# Side-chain swaps in a minibinder against acyl-CoA-binding domain-containing protein 5-like

The target was acyl-CoA-binding domain-containing protein 5-like, from Eumetazoa.

Target sequence: MPNLLSHPGSFQPTNEMMLKFYGFYKQATEGPCKLSRPGFWDPIGRYKWDAWSSLGDMTKEEAMIAYVEEIKKFIYLVDLVYL

Starting binder: DDDDKEEKWLAIEFFIIMGGIAALFLKLLKARIRAKKNGDDKKYKKEKKKIEKDLQKHKKKEDKAMDEIIKLMAKREKKKKKKKKKKKKQ

Predicted complex (target, then binder):
Amino acid sequence: MPNLLSHPGSFQPTNEMMLKFYGFYKQATEGPCKLSRPGFWDPIGRYKWDAWSSLGDMTKEEAMIAYVEEIKKFIYLVDLVYL
Amino acid sequence: DDDDKEEKWLAIEFFIIMGGIAALFLKLLKARIRAKKNGDDKKYKKEKKKIEKDLQKHKKKEDKAMDEIIKLMAKREKKKKKKKKKKKKQ
Repeated sequence: MPNLLSHPGSFQPTNEMMLKFYGFYKQATEGPCKLSRPGFWDPIGRYKWDAWSSLGDMTKEEAMIAYVEEIKKFIYLVDLVYL
Repeated sequence: DDDDKEEKWLAIEFFIIMGGIAALFLKLLKARIRAKKNGDDKKYKKEKKKIEKDLQKHKKKEDKAMDEIIKLMAKREKKKKKKKKKKKKQ
């Protein structure tokens, strides 16, 4: 039975998925974003900021739940592809 | 070929990080639910502090891995933009 480590090249996280988990992680550990948006010279910082700030007033507990629920969706999709 | 190896390693690292963080979040959520049912805030605060120590213990490693993933994402987008510009100039 193959595992994800045997086939990492057939499965890769999308940019949207990585940013979604980044946003939930920051909200869950640090709370709502209080930082100013980075300048145009820092496009990577802007992607990170946008992902985090878009969650608004989501509480740390809500963000933890959202993170876990997103991983469940991901595991479910992997099971469907695998099966 | 070096790019393929880096991408595979980062995908594995990403899964390990996601799983570890999710497990800690689940522990916190379960502790909160038990405290709410039992009305035992003192036990919840003790359990929460223990789990937060574990989370902080690995936070530097997890933050670094997330930064590496974001850098790879930006690298992929730069390559896509360069290919589009070359195609339009032809």

Every structure and outcome here was computed, and none was measured.

## Trial 1: K8W/F25V

The predicted call on K8W/F25V was far worse, so the starting design remained the reference. In the binder's first helix, Phe25 had rested against target Ala28, Met64 and Tyr67, while Lys8 had no steady partner. The variant could not be placed reliably. Valine may have been too small for that hydrophobic patch, though Trp8 could share the blame.

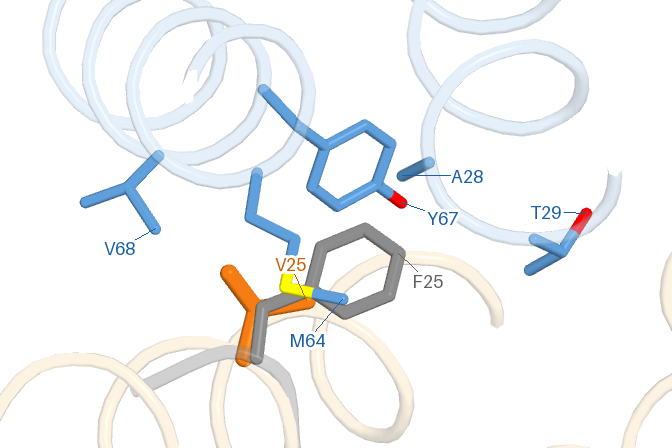
F25V near target Ala28, Met64 and Tyr67, with the old side chain gray, the new one orange and target residues blue. Only one of the repeated predictions is pictured each time, with dashes for its possible hydrogen bonds; the discussion ignores those that don't recur across predictions.

## Trial 2: L29K/K59R

L29K/K59R, compared with the reference, was predicted to reduce affinity and was dropped. On the binder's second helix, Arg59 kept the salt bridge to target Glu30 and added contact with target Tyr25. Binder Lys29, however, lost leucine's hold on target Met64 and Ile65. Putting a charge on that nonpolar surface seemed the likelier cost.

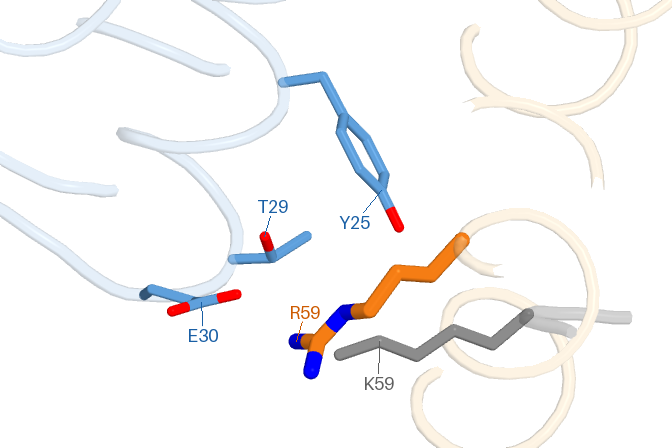
K59R beside target Tyr25, Thr29 and Glu30.

## Trial 3: R76K/E77L

With R76K/E77L, modelled target engagement was comparable to the reference, and neither swap was kept. Binder Arg76 had only grazed target Gln12, Pro13, Asn15 and Met18, and lysine made no lasting contact. Binder Leu77 brushed target Tyr47, as glutamate had. This stretch of the second helix apparently contributed little.

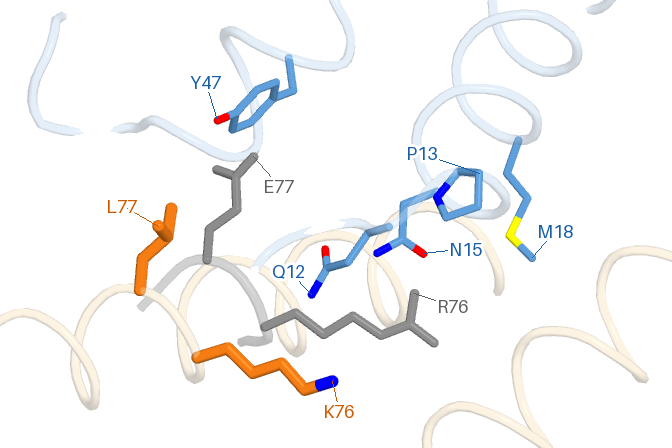
R76K/E77L with target Gln12, Pro13, Asn15, Met18 and Tyr47.

## Trial 4: K80E

For K80E, the computed call was no difference, and the reference stood. Neither side chain at binder position 80 held on to the target, which probably explained why reversing the charge was tolerated.

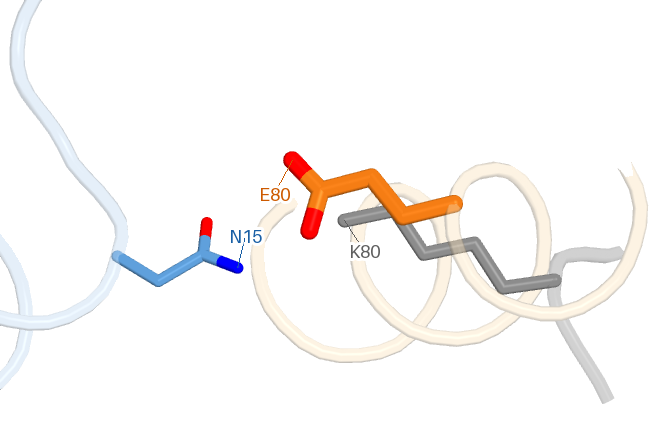
K80E with target Asn15.

## Trial 5: I12D/D63Y

I12D/D63Y was predicted to cut affinity sharply against the reference and was discarded. Binder Asp63 had hydrogen-bonded to target Tyr25, while binder Ile12 had no consistent contact. No dependable complex emerged, leaving the cause open. Aspartate, a poor helix former, might have unsettled the first helix, or the new tyrosine might have fitted badly.

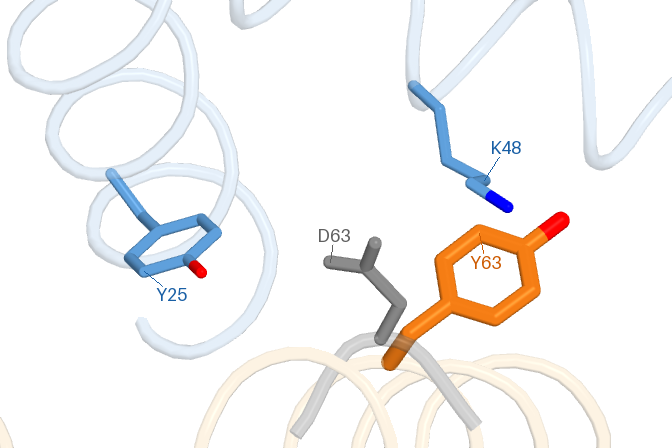
D63Y near target Tyr25 and Lys48.

## Trial 6: E7T/E62R

The predicted effect of E7T/E62R was weaker engagement than the reference, so both glutamates stayed. Binder Glu7 had lightly touched target Gln12, and binder Glu62 had skimmed target Tyr25. The variant's placement was uncertain, and such faint contacts did not explain the loss.

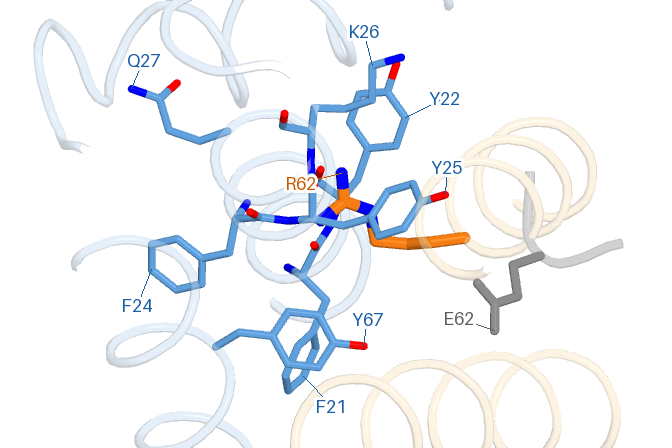
E62R laid onto the earlier design's pose, near target Tyr22, Tyr25 and Lys26.

## Trial 7: R76Q

R76Q was expected to preserve the reference's affinity and was not adopted. Glutamine gave up arginine's glancing contacts around target Pro13 and Asn15. Together with the earlier lysine, this suggested that binder position 76 needed neither arginine's reach nor its charge.

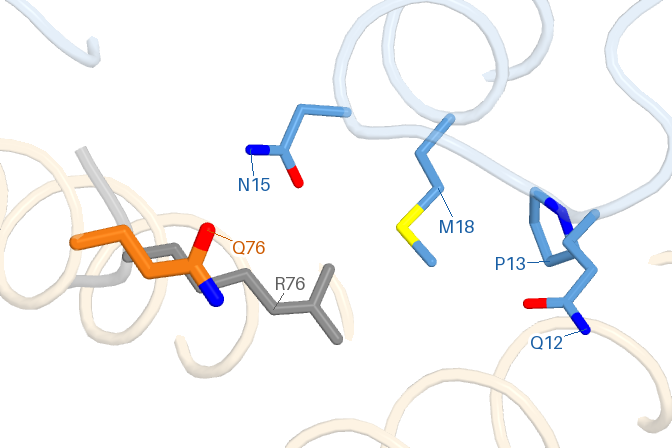
R76Q with target Gln12, Pro13, Asn15 and Met18.

## Trial 8: F15I/D63W

The modelled call on F15I/D63W was about even, leaving the reference unchanged. Binder Ile15 kept target Phe74 but traded Phe11 for Ile75 and Val78. Binder Trp63 replaced a hydrogen bond with packing against target Tyr22 and Tyr25.

The binder shifted, reaching target Tyr82 while losing contacts with Phe21 and Tyr47. Gains may have offset losses, and an aromatic residue at binder position 63 was tolerable in this pairing.

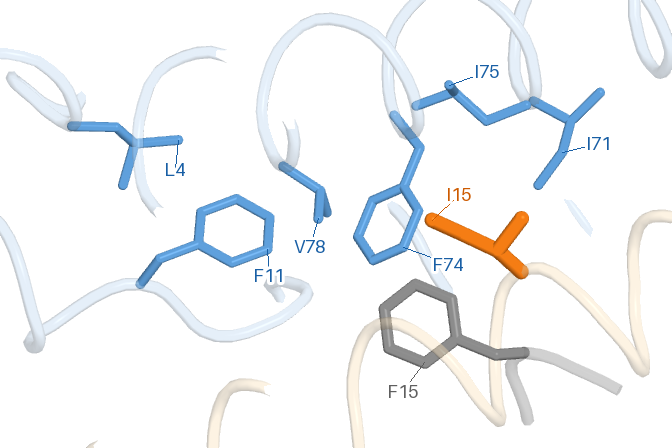
F15I among target Phe11, Phe74, Ile75 and Val78.

## Trial 9: L26M/R32N

L26M/R32N was predicted to match the reference in affinity and was set aside. Binder Met26 covered target Val68 as leucine had. At binder position 32, asparagine offered target Glu61 a hydrogen bond in place of arginine's salt bridge and packing. Both first-helix sites seemed to accept substitutes that kept the same partner.

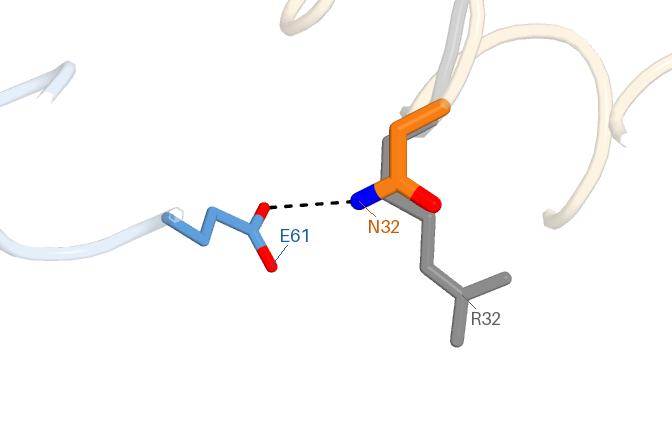
R32N beside target Glu61.

## Trial 10: K8R

K8R left computed engagement level with the reference, so binder Lys8 stayed. Arginine retained the positive charge and added just a fleeting touch on target Gln12, apparently too little to matter.

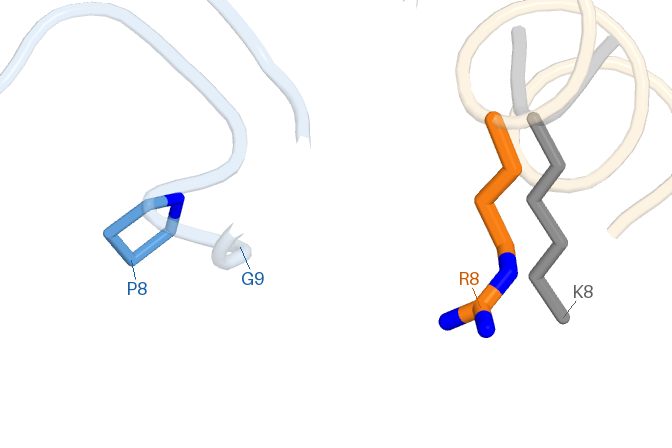
K8R with target Pro8 and Gly9.

## Trial 11: I69L/E77K

For I69L/E77K, the predicted call was no real change, and the reference held. Binder Leu69 lay against target Met18 like the similarly sized isoleucine, while binder Lys77 let go of marginal contacts with target Asn15 and Tyr47. Packing gained and lost elsewhere may have balanced out.

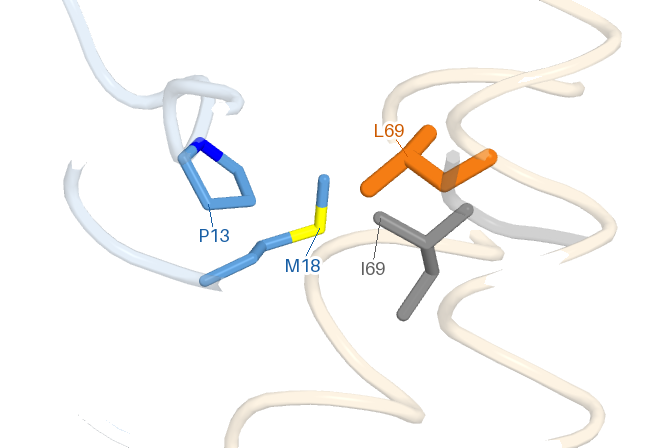
I69L near target Pro13 and Met18, with the old binder laid onto the new pose.

## Trial 12: A11S/F15Y

A11S/F15Y was predicted to enhance affinity and became the new reference. Each swap added a hydroxyl to the first helix. Binder Tyr15 stayed against target Phe74 but left Phe11, and binder Ser11 lost alanine's faint contacts.

Nearby, binder Trp9 and Leu10 settled onto target Gly9 and Pro13, respectively. The benefit may therefore have been indirect, and neither swap could be credited alone.

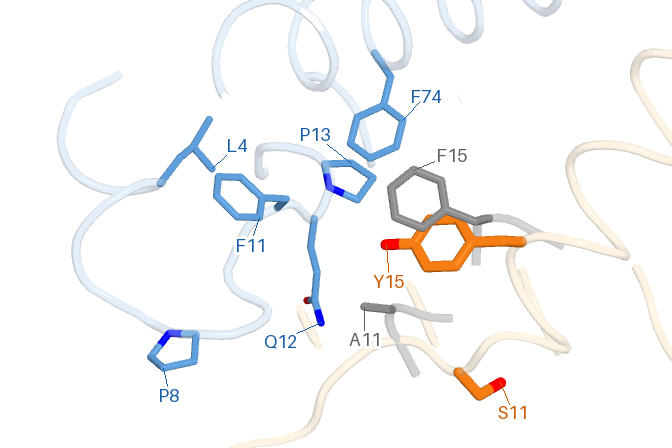
A11S/F15Y among target Phe11, Gln12, Pro13 and Phe74.

## Trial 13: F25R/E62K

With F25R/E62K, modelled engagement fell far below the new reference, and the pair was rejected. Binder Phe25 had nestled among target Ala28, Thr29, Met64 and Tyr67, and binder Glu62 had by now formed a hydrogen bond to target Tyr25.

No trustworthy pose was found. Burying arginine in a largely nonpolar patch was a plausible penalty, but this was also the second losing pair to put a positive charge at binder position 62.

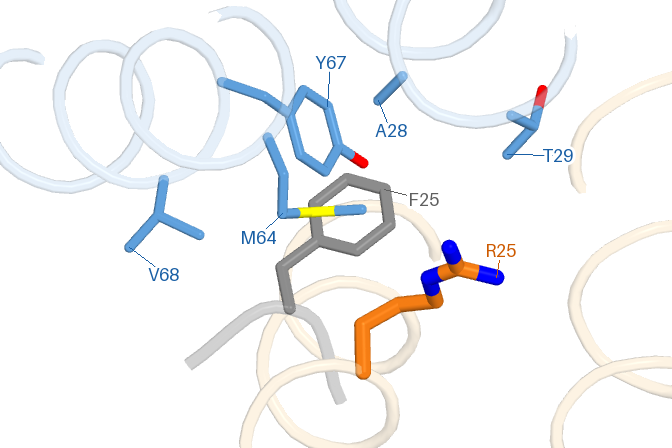
F25R near target Ala28, Thr29, Met64 and Tyr67.

## Trial 14: M73K

The computed call on M73K was better, and the swap joined the reference. Binder Met73 had leaned on target Asn15, Met18, Leu19 and Tyr47. Lysine instead hydrogen-bonded to the backbone of target Pro13, whose carbonyl is a natural acceptor for its amino group.

The pose shifted, releasing the recent contacts of binder Trp9 and Leu10 while bringing binder Glu7 and Ser11 onto target Gln12. The new bond, the new seating or both apparently outweighed the lost packing.

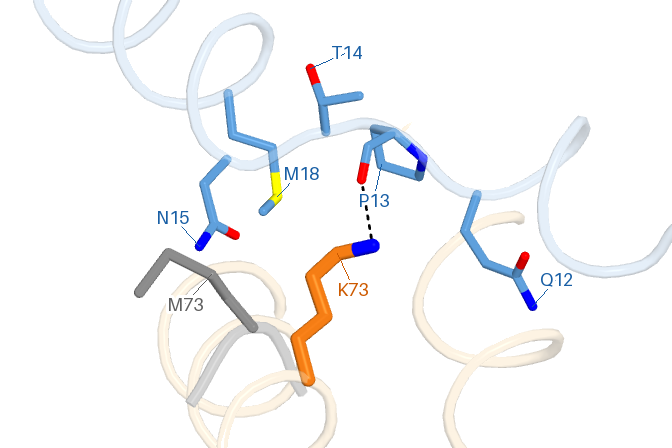
M73K near target Pro13, Asn15 and Met18, with the old binder laid onto the new pose.

## Trial 15: F14W/M18S

F14W/M18S was expected to maintain the reference's affinity and was not carried forward. Binder Met18 had reached target Met17, Phe21, Tyr67 and Ile71, whereas serine only skimmed the last two. Binder Trp14 kept phenylalanine's partners and added target Phe21, so the larger ring may have compensated for its smaller neighbor one turn along the helix.

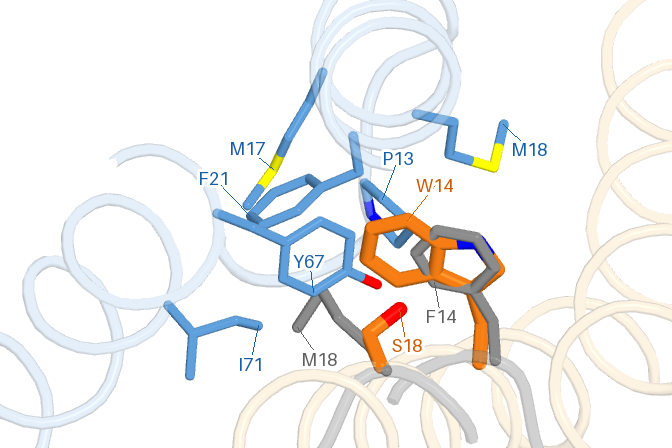
F14W/M18S among target Pro13, Met18, Phe21, Tyr67 and Ile71.

## Trial 16: L55F

L55F lowered predicted engagement relative to the reference, so leucine stayed. Both side chains at this second-helix site met target Tyr25, but a backbone hydrogen bond with that residue disappeared in the variant. The rigid ring perhaps hindered a close approach.

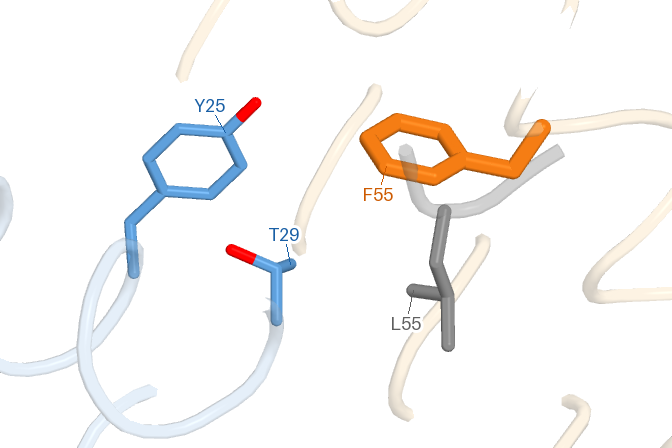
L55F beside target Tyr25 and Thr29, with the old binder laid onto the new pose.

## Trial 17: M66I/I70M

For M66I/I70M, the modelled call was better, and both swaps entered the reference. Binder Ile66 kept target Met18 and Tyr22, exchanging Leu19 and Lys48 for Tyr25. Binder Ile70 had met only target Ile44, while methionine also reached Asn15, Leu19 and Tyr47.

That longer, flexible chain seemed to reclaim surface vacated by binder Met73, though neither swap was tested alone. Elsewhere, binder Lys59 gained a hydrogen bond to target Thr29, and binder Leu55 left target Tyr25.

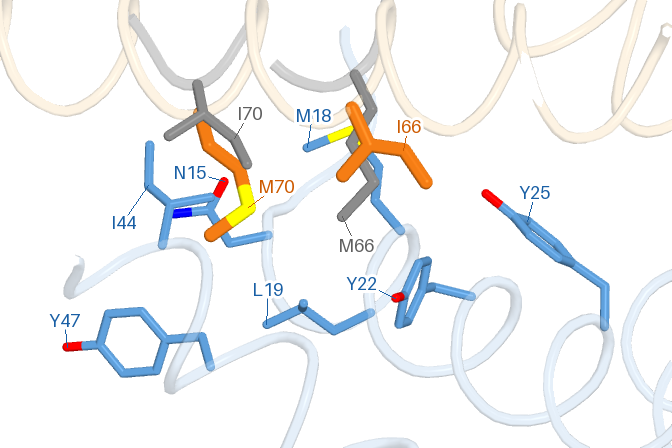
M66I/I70M among target Met18, Leu19, Tyr22, Tyr25, Ile44 and Tyr47.

## Trial 18: I69T

I69T, compared with the reference, was predicted to weaken binding and was dropped. Threonine still contacted target Met18, but it is smaller and more polar than isoleucine. Since leucine had been tolerated earlier, binder position 69 probably preferred a fully hydrophobic side chain.

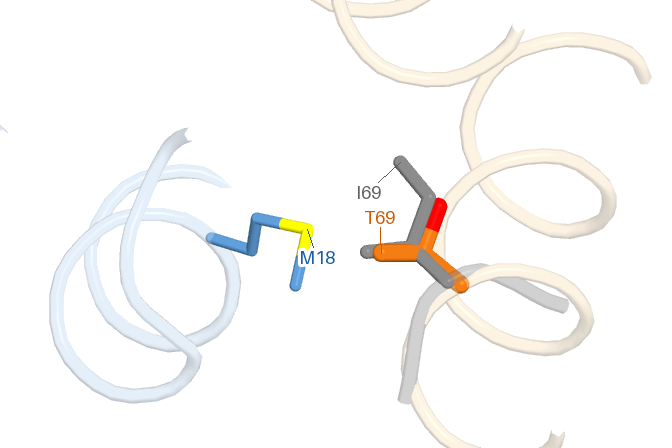
I69T beside target Met18.

## Trial 19: S11L/I21F

The computed effect of S11L/I21F was a large drop in engagement, and the reference was retained. Binder Leu11 lost serine's contacts with target Phe11 and Gln12, and binder Glu7 and Ile12 also came away from that loop. Binder Phe21 kept target Tyr25 and Tyr67, but binder Ala22 lost the latter. Extra bulk at either site may have lifted the first helix.

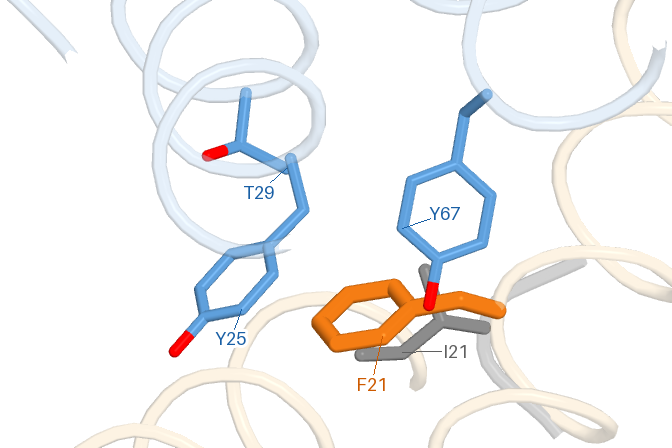
I21F near target Tyr25, Thr29 and Tyr67.

## The final design and what the target wants

The best design combined A11S/F15Y/M66I/I70M/M73K and was predicted to bind far better than the start.

Final sequence: DDDDKEEKWLSIEFYIIMGGIAALFLKLLKARIRAKKNGDDKKYKKEKKKIEKDLQKHKKKEDKAIDEIMKLKAKREKKKKKKKKKKKKQ

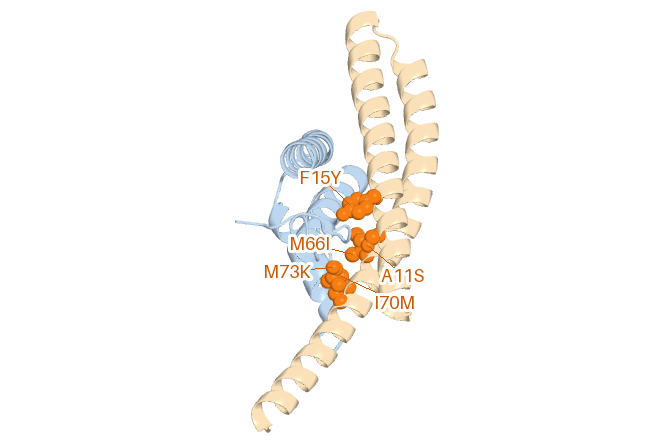
The whole final complex, with the target pale blue, the binder pale orange and side chains that differ from the start as orange spheres.

The predictions favored a hydrophobic face on the binder's first helix. Phe14, Met18, Ile21, Phe25, Leu26 and Leu29 covered a target surface that included Phe21, Tyr25, Met64, Tyr67 and Val68. Beside the target's Phe11 loop, the preferred binder paired a small Ser11 with Tyr15, which hydrogen-bonded to the loop backbone in the final model.

On the second helix, the predictions favored nonpolar Ile66, Ile69 and Met70 against target Met18, Leu19, Tyr22 and Ile44. Polar links surrounded them, joining binder Lys59 to target Glu30, Asp63 to target Tyr25, Asp67 to target Lys48, and Lys73 to the backbone of target Pro13.

Single swaps argued against threonine at binder position 69 and phenylalanine at 55. Paired swaps gave less certain warnings against replacing binder Phe25, charging position 29, making 62 positive, enlarging 11 and 21 together, or combining Asp12 with Tyr63. Changes at binder positions 76, 77 and 80 made little predicted difference.